Engineer: How does a small helical binder grip a site made mostly of loops, where tryptophans and prolines lie among charged side chains? The target is a Knr4/Smi1-like domain-containing protein from Nocardia, and the minibinder has 83 residues.

Target: MDDELRARLDWIRGRLAWLRGRVALSARSFDSGDPPWVRLHSFHTWPVRPELLADLEAAMRGTLPRDFRAFLADIGVGAGPYCGVSWVRMVRSAHTACARPFPPGEQGPLGPGSGGGYLVISDVGYGDFIGLIVAGPARGRVVYLGHRRGEWSLGPDFLDYYQSWLNHAAARLDAEARSRPDDPGQWMPGVRGSGPRQVTSRQPGGRSANGGASGVLEQDTTVQPG

Starting binder: SRLKKLQQKYVDLYLKVLDKIKSFEELLEFEKKLNEEHPEMEELTDQYREIKSKKKPGEPLTKEEEEKLEKIVEKAIEIIKKY

Folding the sequences together gives this model.
């Protein structure tokens, strides 16, 4: 593992620990459309043992992108954008992940041509998912699989996607603390901001009308048992 | 509200379970045990989501909807207490 990757994983670990220490204070203020047991993996992660990573890659008949493999080994499954980083989703999607390359481009229709080349890593809800491209020209980037609208759109490389979520989570907690005038508690300085921004559409070479994955944090979600 | 109190009670109980889980293998064992012993948890999730998905952001729950969600969370509390 090179020094830059190690530094990025160390930053992620520290940020998760910082947020985890604050989840209990903010859990009451983060109401959502999901039941509390979906949210309760917030900022908890569990590293995946090397044997299980090897089993997943065997089931894929391929390899995980280097940075994502290192993330699973060092940080782990659990906390992440939407419903978190889901081991069960990865296992269920493994058999088609490397069967075909994911098509080129920044967006396109969901269909037979986009049925492979990705591993499902997260449940967005309402039938939409976040995938990780494991085969094709966008290998290592996340993809929003927008089944409700019949379209997909590429997001950033996985570590950028995860770090963006952590930054928005920290900014959201900081904004929540400022908006509660009756709370005399002390807040540690976090990411500056007026609050979380909603996901915007994305096009190649610029902002787009497509529902891209940029700024994807909405609710803190975790892997639920069962 | 009573619903928010029940949600917080579940949160507190579940965080105690998470504090006991120290490895990925323990997480998998917990998830397997929960799924085998209480497959109804997934149905409770679906029922909860069904009710909430009909509401716009900020739209208040009806009394009937609130009571249904309270019962769903109460059942989840009784399940998680076993772990």

Analyst: It has to cover nonpolar surface while leaving polar groups with partners or water. Every structure and binding outcome here is computed, not measured. Each variant is compared with the parent sequence, the best design so far.

Engineer: What does p.Glu31Lys do in the binder's helix 2?

Analyst: Predicted affinity is essentially unchanged, so the parent stays. Glu31 grazes target Val223, while lysine, in a shifted pose, grazes target Ala213 and Ser214. Neither charge seems to find a useful partner.

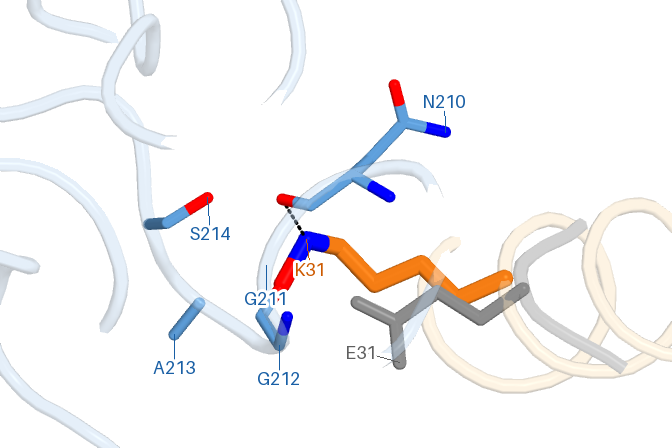
Binder p.Glu31Lys near target Ala213 and Ser214, with the old binder overlaid on the new pose, the old side chain gray, the new orange and target residues blue. The close-ups each come from a single predicted structure, whose polar contacts are dashed; some don't hold up in repeat predictions, and the text doesn't count them.

Engineer: And p.Phe24Glu, p.Glu25Asp and p.Leu34Met, all in that helix?

Analyst: They are predicted to impair binding. Phe24 lies against target Trp46, Val48, Leu52, Val77 and Trp87, Glu25 pairs with target Arg49, and Leu34 has no regular partner. The variant cannot be placed reliably. A charge in that nonpolar patch is a plausible cause, though it is not isolated.

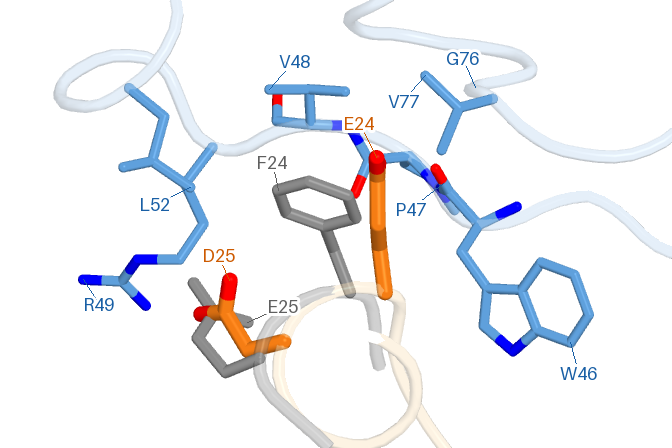
Binder p.Phe24Glu and p.Glu25Asp, overlaid on the earlier pose, near target Trp46, Val48 and Arg49.

Engineer: What about p.Phe24Pro alone?

Analyst: Predicted affinity is lower, and the binder's placement is uncertain. Proline removes the aromatic ring from that patch and may also distort helix 2.

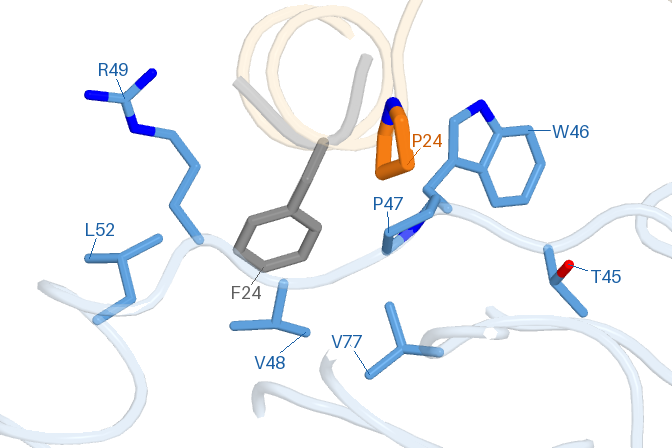
Binder p.Phe24Pro, overlaid on the earlier pose, near target Trp46, Val48 and Leu52.

Engineer: Suppose p.Phe24Gln comes with p.Met41Leu in helix 3 and p.Ala76Tyr in helix 4?

Analyst: That set is predicted to impair binding, and no dependable pose emerges. Met41 and Ala76 both touch target Trp37 in the parent. Tyrosine might crowd that ring, or glutamine might be too polar for position 24.

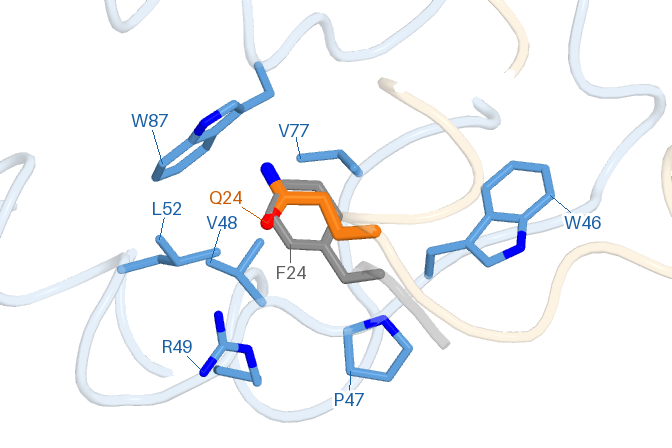
Binder p.Phe24Gln near target Trp46, Val48 and Trp87.

Engineer: How do p.Ile21Thr, p.Thr45Ile and p.Lys52His fare?

Analyst: Predicted affinity drops, with the pose unresolved. In the parent, loop residue Ile21 rests on target Trp46, while in helix 3 Thr45 hydrogen-bonds to target Trp37 and Lys52 to the backbone of target Ser32. Isoleucine lacks threonine's hydroxyl, but any of these replacements could be responsible.

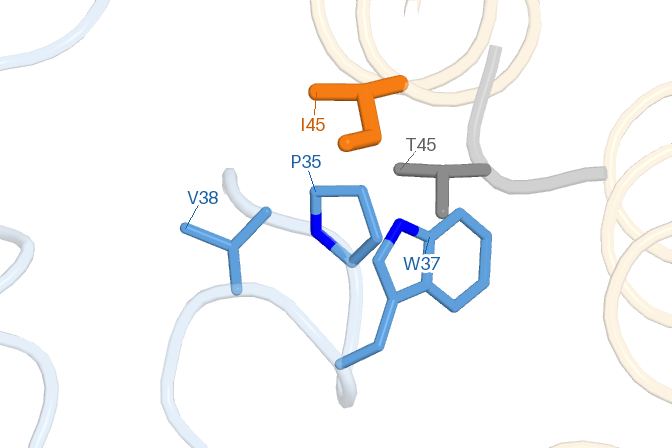
Binder p.Thr45Ile near target Pro35, Trp37 and Val38.

Engineer: What happens with p.Phe24Trp?

Analyst: It is predicted to impair binding, leaving no trustworthy pose. Tryptophan stays aromatic, so its extra bulk may be what the patch around target Val48 and Trp87 cannot accept.

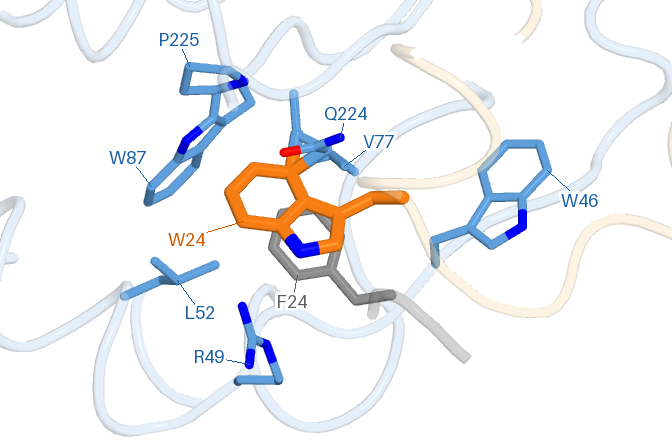
Binder p.Phe24Trp near target Trp46, Leu52 and Trp87.

Engineer: And p.Phe24Leu?

Analyst: Predicted affinity is higher, and this becomes the parent sequence. Of phenylalanine's target partners, leucine keeps only Val48 and Trp87. The binder shifts, its Tyr48 reaching target Gly33 and its Tyr10 leaving target Leu40. A moderately sized, helix-friendly hydrophobe may let the whole binder settle better.

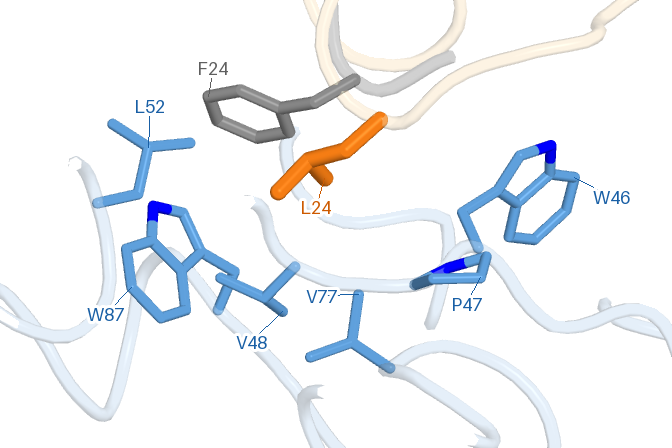
Binder p.Phe24Leu near target Val48 and Trp87, with the old binder overlaid on the new pose.

Engineer: What does p.Tyr48Thr do in helix 3?

Analyst: It lowers predicted affinity, and the placement becomes unreliable. Tyrosine lies along target Gly33, Asp34 and Pro35, a stretch that threonine is probably too short to cover.

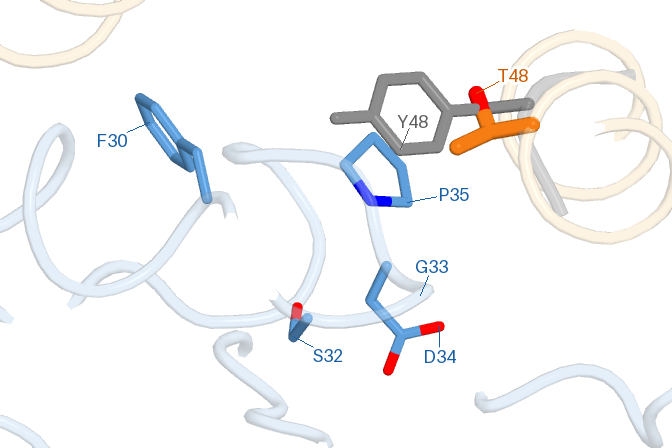
Binder p.Tyr48Thr, overlaid on the earlier pose, near target Gly33, Asp34 and Pro35.

Engineer: How about p.Leu27Glu in helix 2, with p.Glu42Arg and p.Lys54Ala in helix 3?

Analyst: Together they are predicted to impair binding. Position 27 still meets target Trp46, but the pose moves and binder Leu18 loses target His41. Positions 42 and 54 have no lasting target contact either way, so a carboxylate against tryptophan is the likeliest suspect.

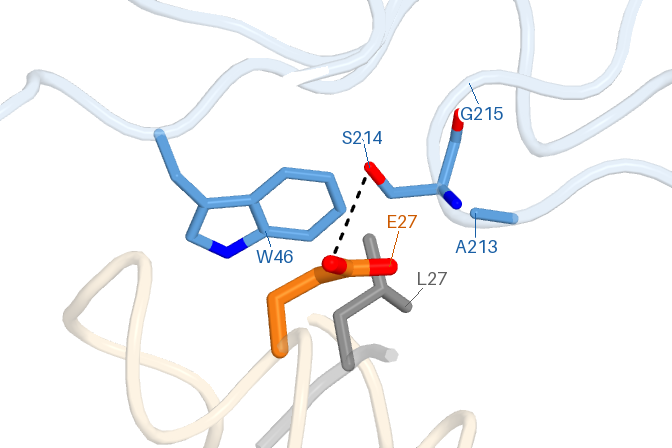
Binder p.Leu27Glu near target Trp46 and Ser214.

Engineer: And p.Gln7Glu in helix 1, with p.Leu27Met?

Analyst: The pair is predicted to improve binding, and both carry forward. As the pose shifts, position 7 keeps target Pro36 but leaves target Phe30, and methionine retains target Trp46. These contacts do not explain the gain.

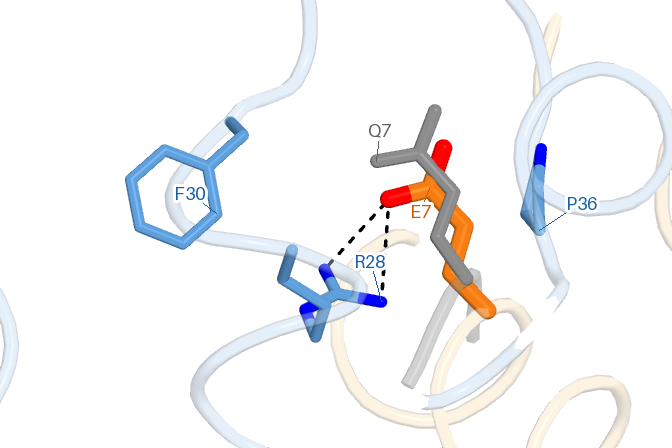
Binder p.Gln7Glu near target Arg28, Phe30 and Pro36.

Engineer: What comes of p.Val17Ala, p.Glu31Ile and p.Val73Thr, in helices 1, 2 and 4?

Analyst: Predicted affinity is far lower. In an altered pose, Ile31 meets target Leu217, Thr73 leans more fully on target Trp37 than valine does, and position 17 remains off the interface. The contacts offer no clear cause, though losing the valines might loosen the binder's own fold.

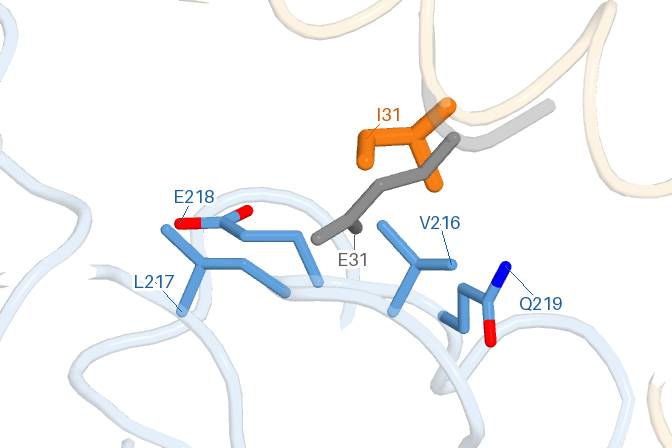
Binder p.Glu31Ile near target Val216, Leu217 and Glu218, with the old binder overlaid on the new pose.

Engineer: What about p.Glu31Ser, p.Leu34Phe and p.Tyr48Trp?

Analyst: This variant is predicted to improve binding and becomes the parent sequence. Positions 31 and 34, previously unengaged, both meet target Val216, and Ser31 also touches target Glu218. Trp48 covers target Asp34 through Pro36 and hydrogen-bonds to the backbone of target Gly33 and Asp34.

The binder shifts too: its Met27 and Leu28 reach target Glu218, its Asn35 hydrogen-bonds to target Ser214, and its Val11 loosens from target Leu40. The gain could come from the loop around target Pro35, from the target's C-terminal tail, or from both.

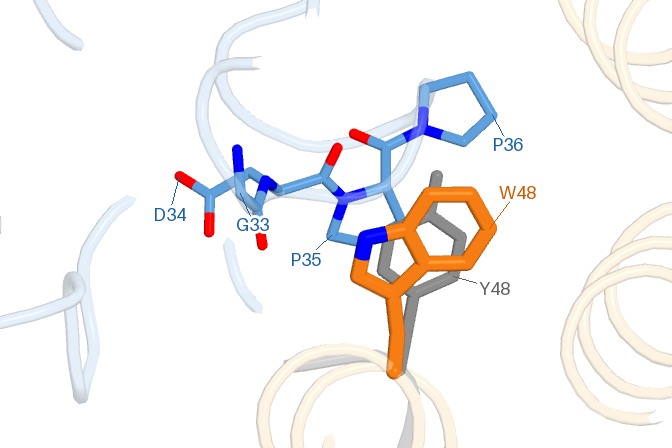
Binder p.Tyr48Trp near target Gly33 through Pro36, with the old binder overlaid on the new pose.

Engineer: Suppose p.Leu28Phe and p.Ser31Leu accompany the reversal p.Trp48Tyr?

Analyst: Predicted affinity falls sharply. Tyr48 lacks tryptophan's backbone hydrogen bonds, Phe28 keeps target Trp87 but trades Glu218 for Val88, and Leu31 only brushes target Thr222. Binder Gln8 gains target Ala27 in the new pose, but binder Leu24 loses target Val48. Extra bulk in helix 2 may displace the tail, though the effects cannot be separated.

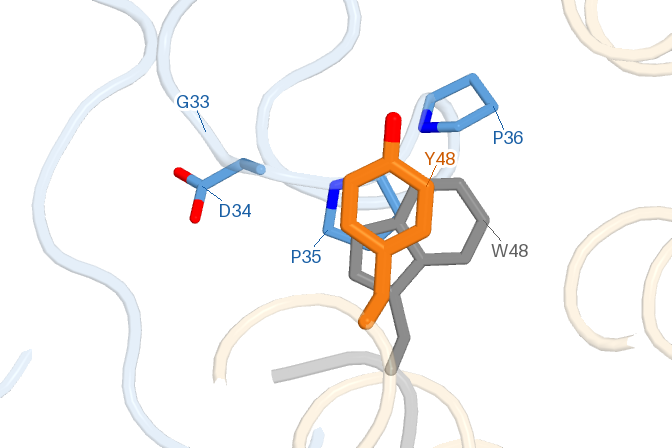
Binder p.Trp48Tyr near target Gly33 through Pro36.

Engineer: How do p.Glu42Gln and p.Ala76Pro fare?

Analyst: Predicted binding is about the same, so neither is kept. Position 42 retains target Ala213 but loses Ser214. Proline, despite its tendency to disrupt helices, still meets target Trp37, which gains binder Val73 and loses binder Leu44.

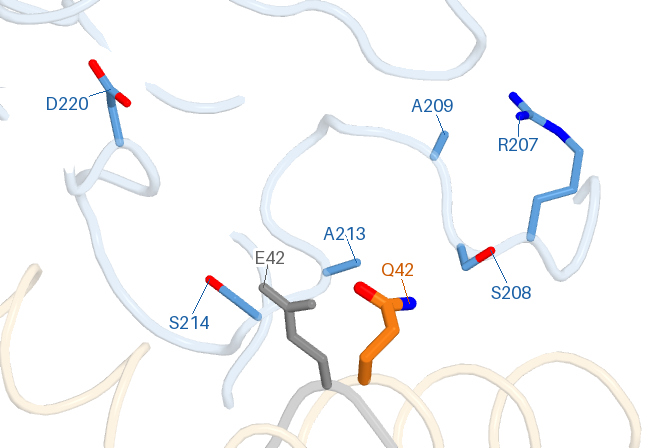
Binder p.Glu42Gln near target Ala213 and Ser214.

Engineer: And p.Leu18Ile in helix 1, with p.Asp46Glu in helix 3?

Analyst: Predicted affinity holds level, and the parent stays. Isoleucine touches target His44 and Trp46 just as leucine does, and neither acid at position 46 consistently reaches the target.

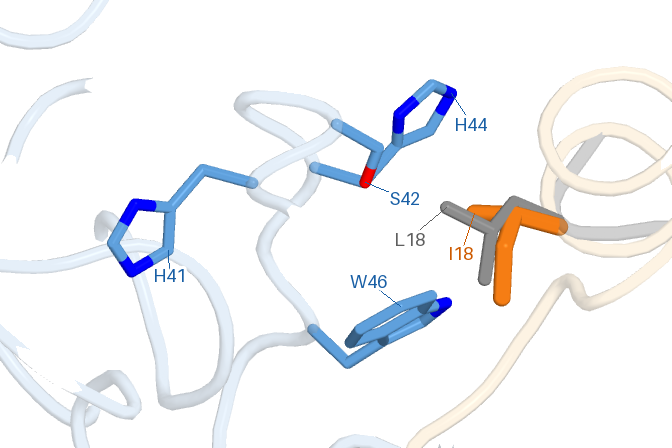
Binder p.Leu18Ile near target His44 and Trp46.

Engineer: What do p.Glu25Leu and p.Arg49Leu do?

Analyst: They are predicted to impair binding severely. Binder Glu25 forms a salt bridge with target Arg49, and binder Arg49, in helix 3, forms one with target Asp34. The leucines merely skim those partners. The lost charge pairs probably explain the drop, but their separate shares are unknown.

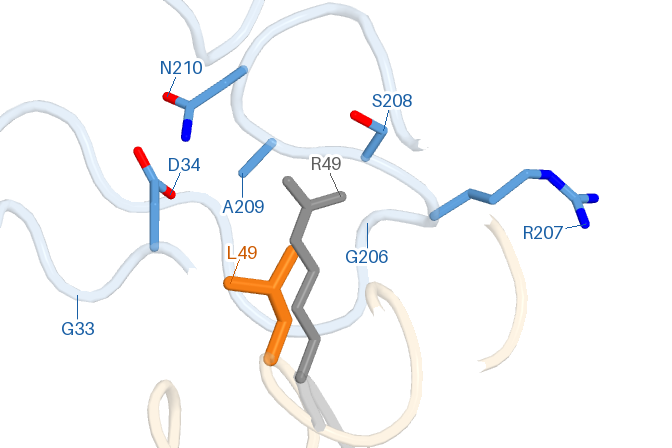
Binder p.Arg49Leu near target Gly33 and Asp34.

Engineer: What about p.Asp46Glu with p.Lys52Arg?

Analyst: There is no appreciable change in predicted affinity, and neither carries forward. Position 46 remains unengaged, and arginine touches target Gly33 more lightly than lysine, suggesting some latitude there.

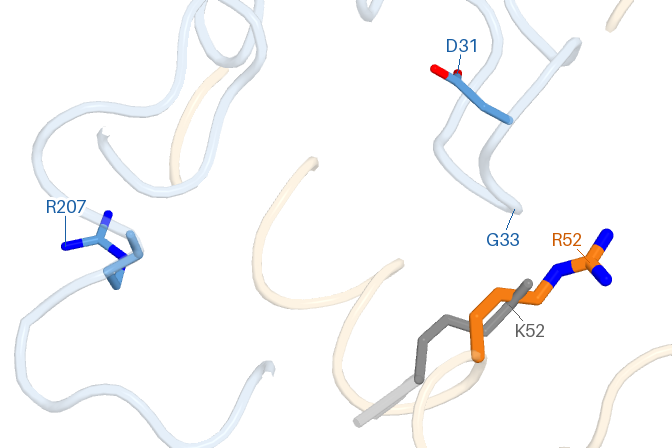
Binder p.Lys52Arg near target Asp31, Gly33 and Arg207.

Engineer: And p.Ser1Leu at the N-terminus, p.Tyr10Phe in helix 1 and p.Asn35Gln in helix 2?

Analyst: Predicted affinity is lower. Position 1 stays off the interface, while Phe10 keeps target Trp37 and swaps Leu40 for Pro36. Gln35 retains the hydrogen bond to the backbone of target Glu218 but loses the one to Ser214. The pose shifts, taking binder Met27, Leu28 and Ser31 off target Glu218, so a poorer fit to the tail may contribute.

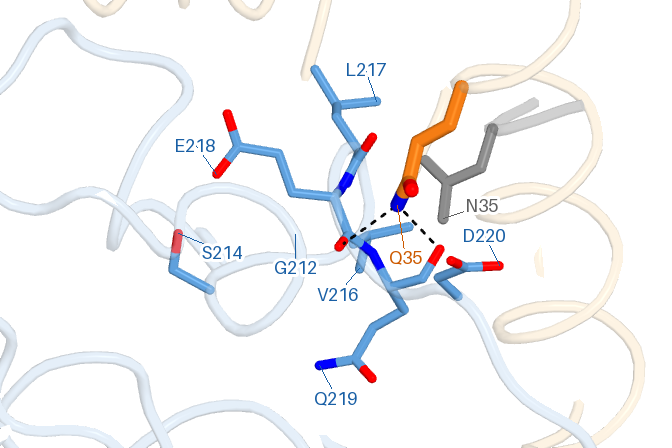
Binder p.Asn35Gln near target Ser214, Glu218 and Gln219.

Engineer: Which design is best overall?

Analyst: The one carrying p.Gln7Glu, p.Phe24Leu, p.Leu27Met, p.Glu31Ser, p.Leu34Phe and p.Tyr48Trp. Its predicted affinity is far higher than the starting binder's, and its interface is modelled with confidence.

Final binder: SRLKKLEQKYVDLYLKVLDKIKSLEEMLEFSKKFNEEHPEMEELTDQWREIKSKKKPGEPLTKEEEEKLEKIVEKAIEIIKKY

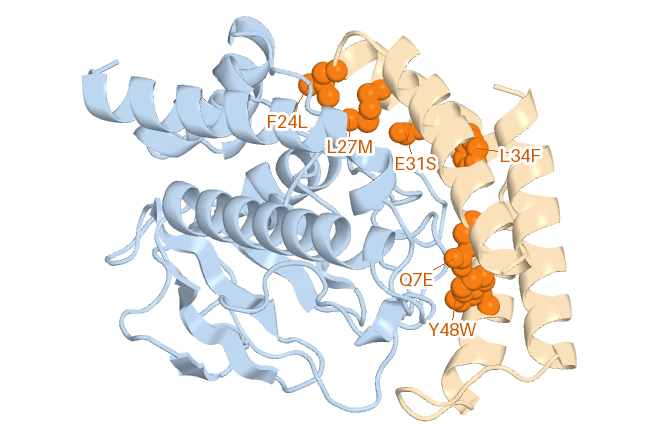
The final complex, with the target pale blue, the binder pale orange and side chains that differ from the start as orange spheres.

Engineer: So what does this target want from a binder?

Analyst: The predictions favor a medium-sized hydrophobe, leucine, at binder position 24, facing target Val48 and Trp87, and a large aromatic at position 48, along target Gly33 to Pro36. Single replacements support both points, although tryptophan's edge over tyrosine appears only in combinations.

With less direct support, they favor nonpolar binder residues at 18, 21 and 27 around target Trp46, and at 41, 44 and 72 around target Trp37, where binder Thr45 adds a hydrogen bond. They also favor keeping the salt bridges of binder Glu25 and Arg49, and meeting the target's tail with the binder's small Ser31, aromatic Phe34 and hydrogen-bonding Asn35.

On the binder, they argue against proline or tryptophan at 24 and threonine at 48. Judging from combined replacements, they also disfavor polar residues at 24, an acid at 27, added bulk at 28 and 31, and leucines in place of the paired charges.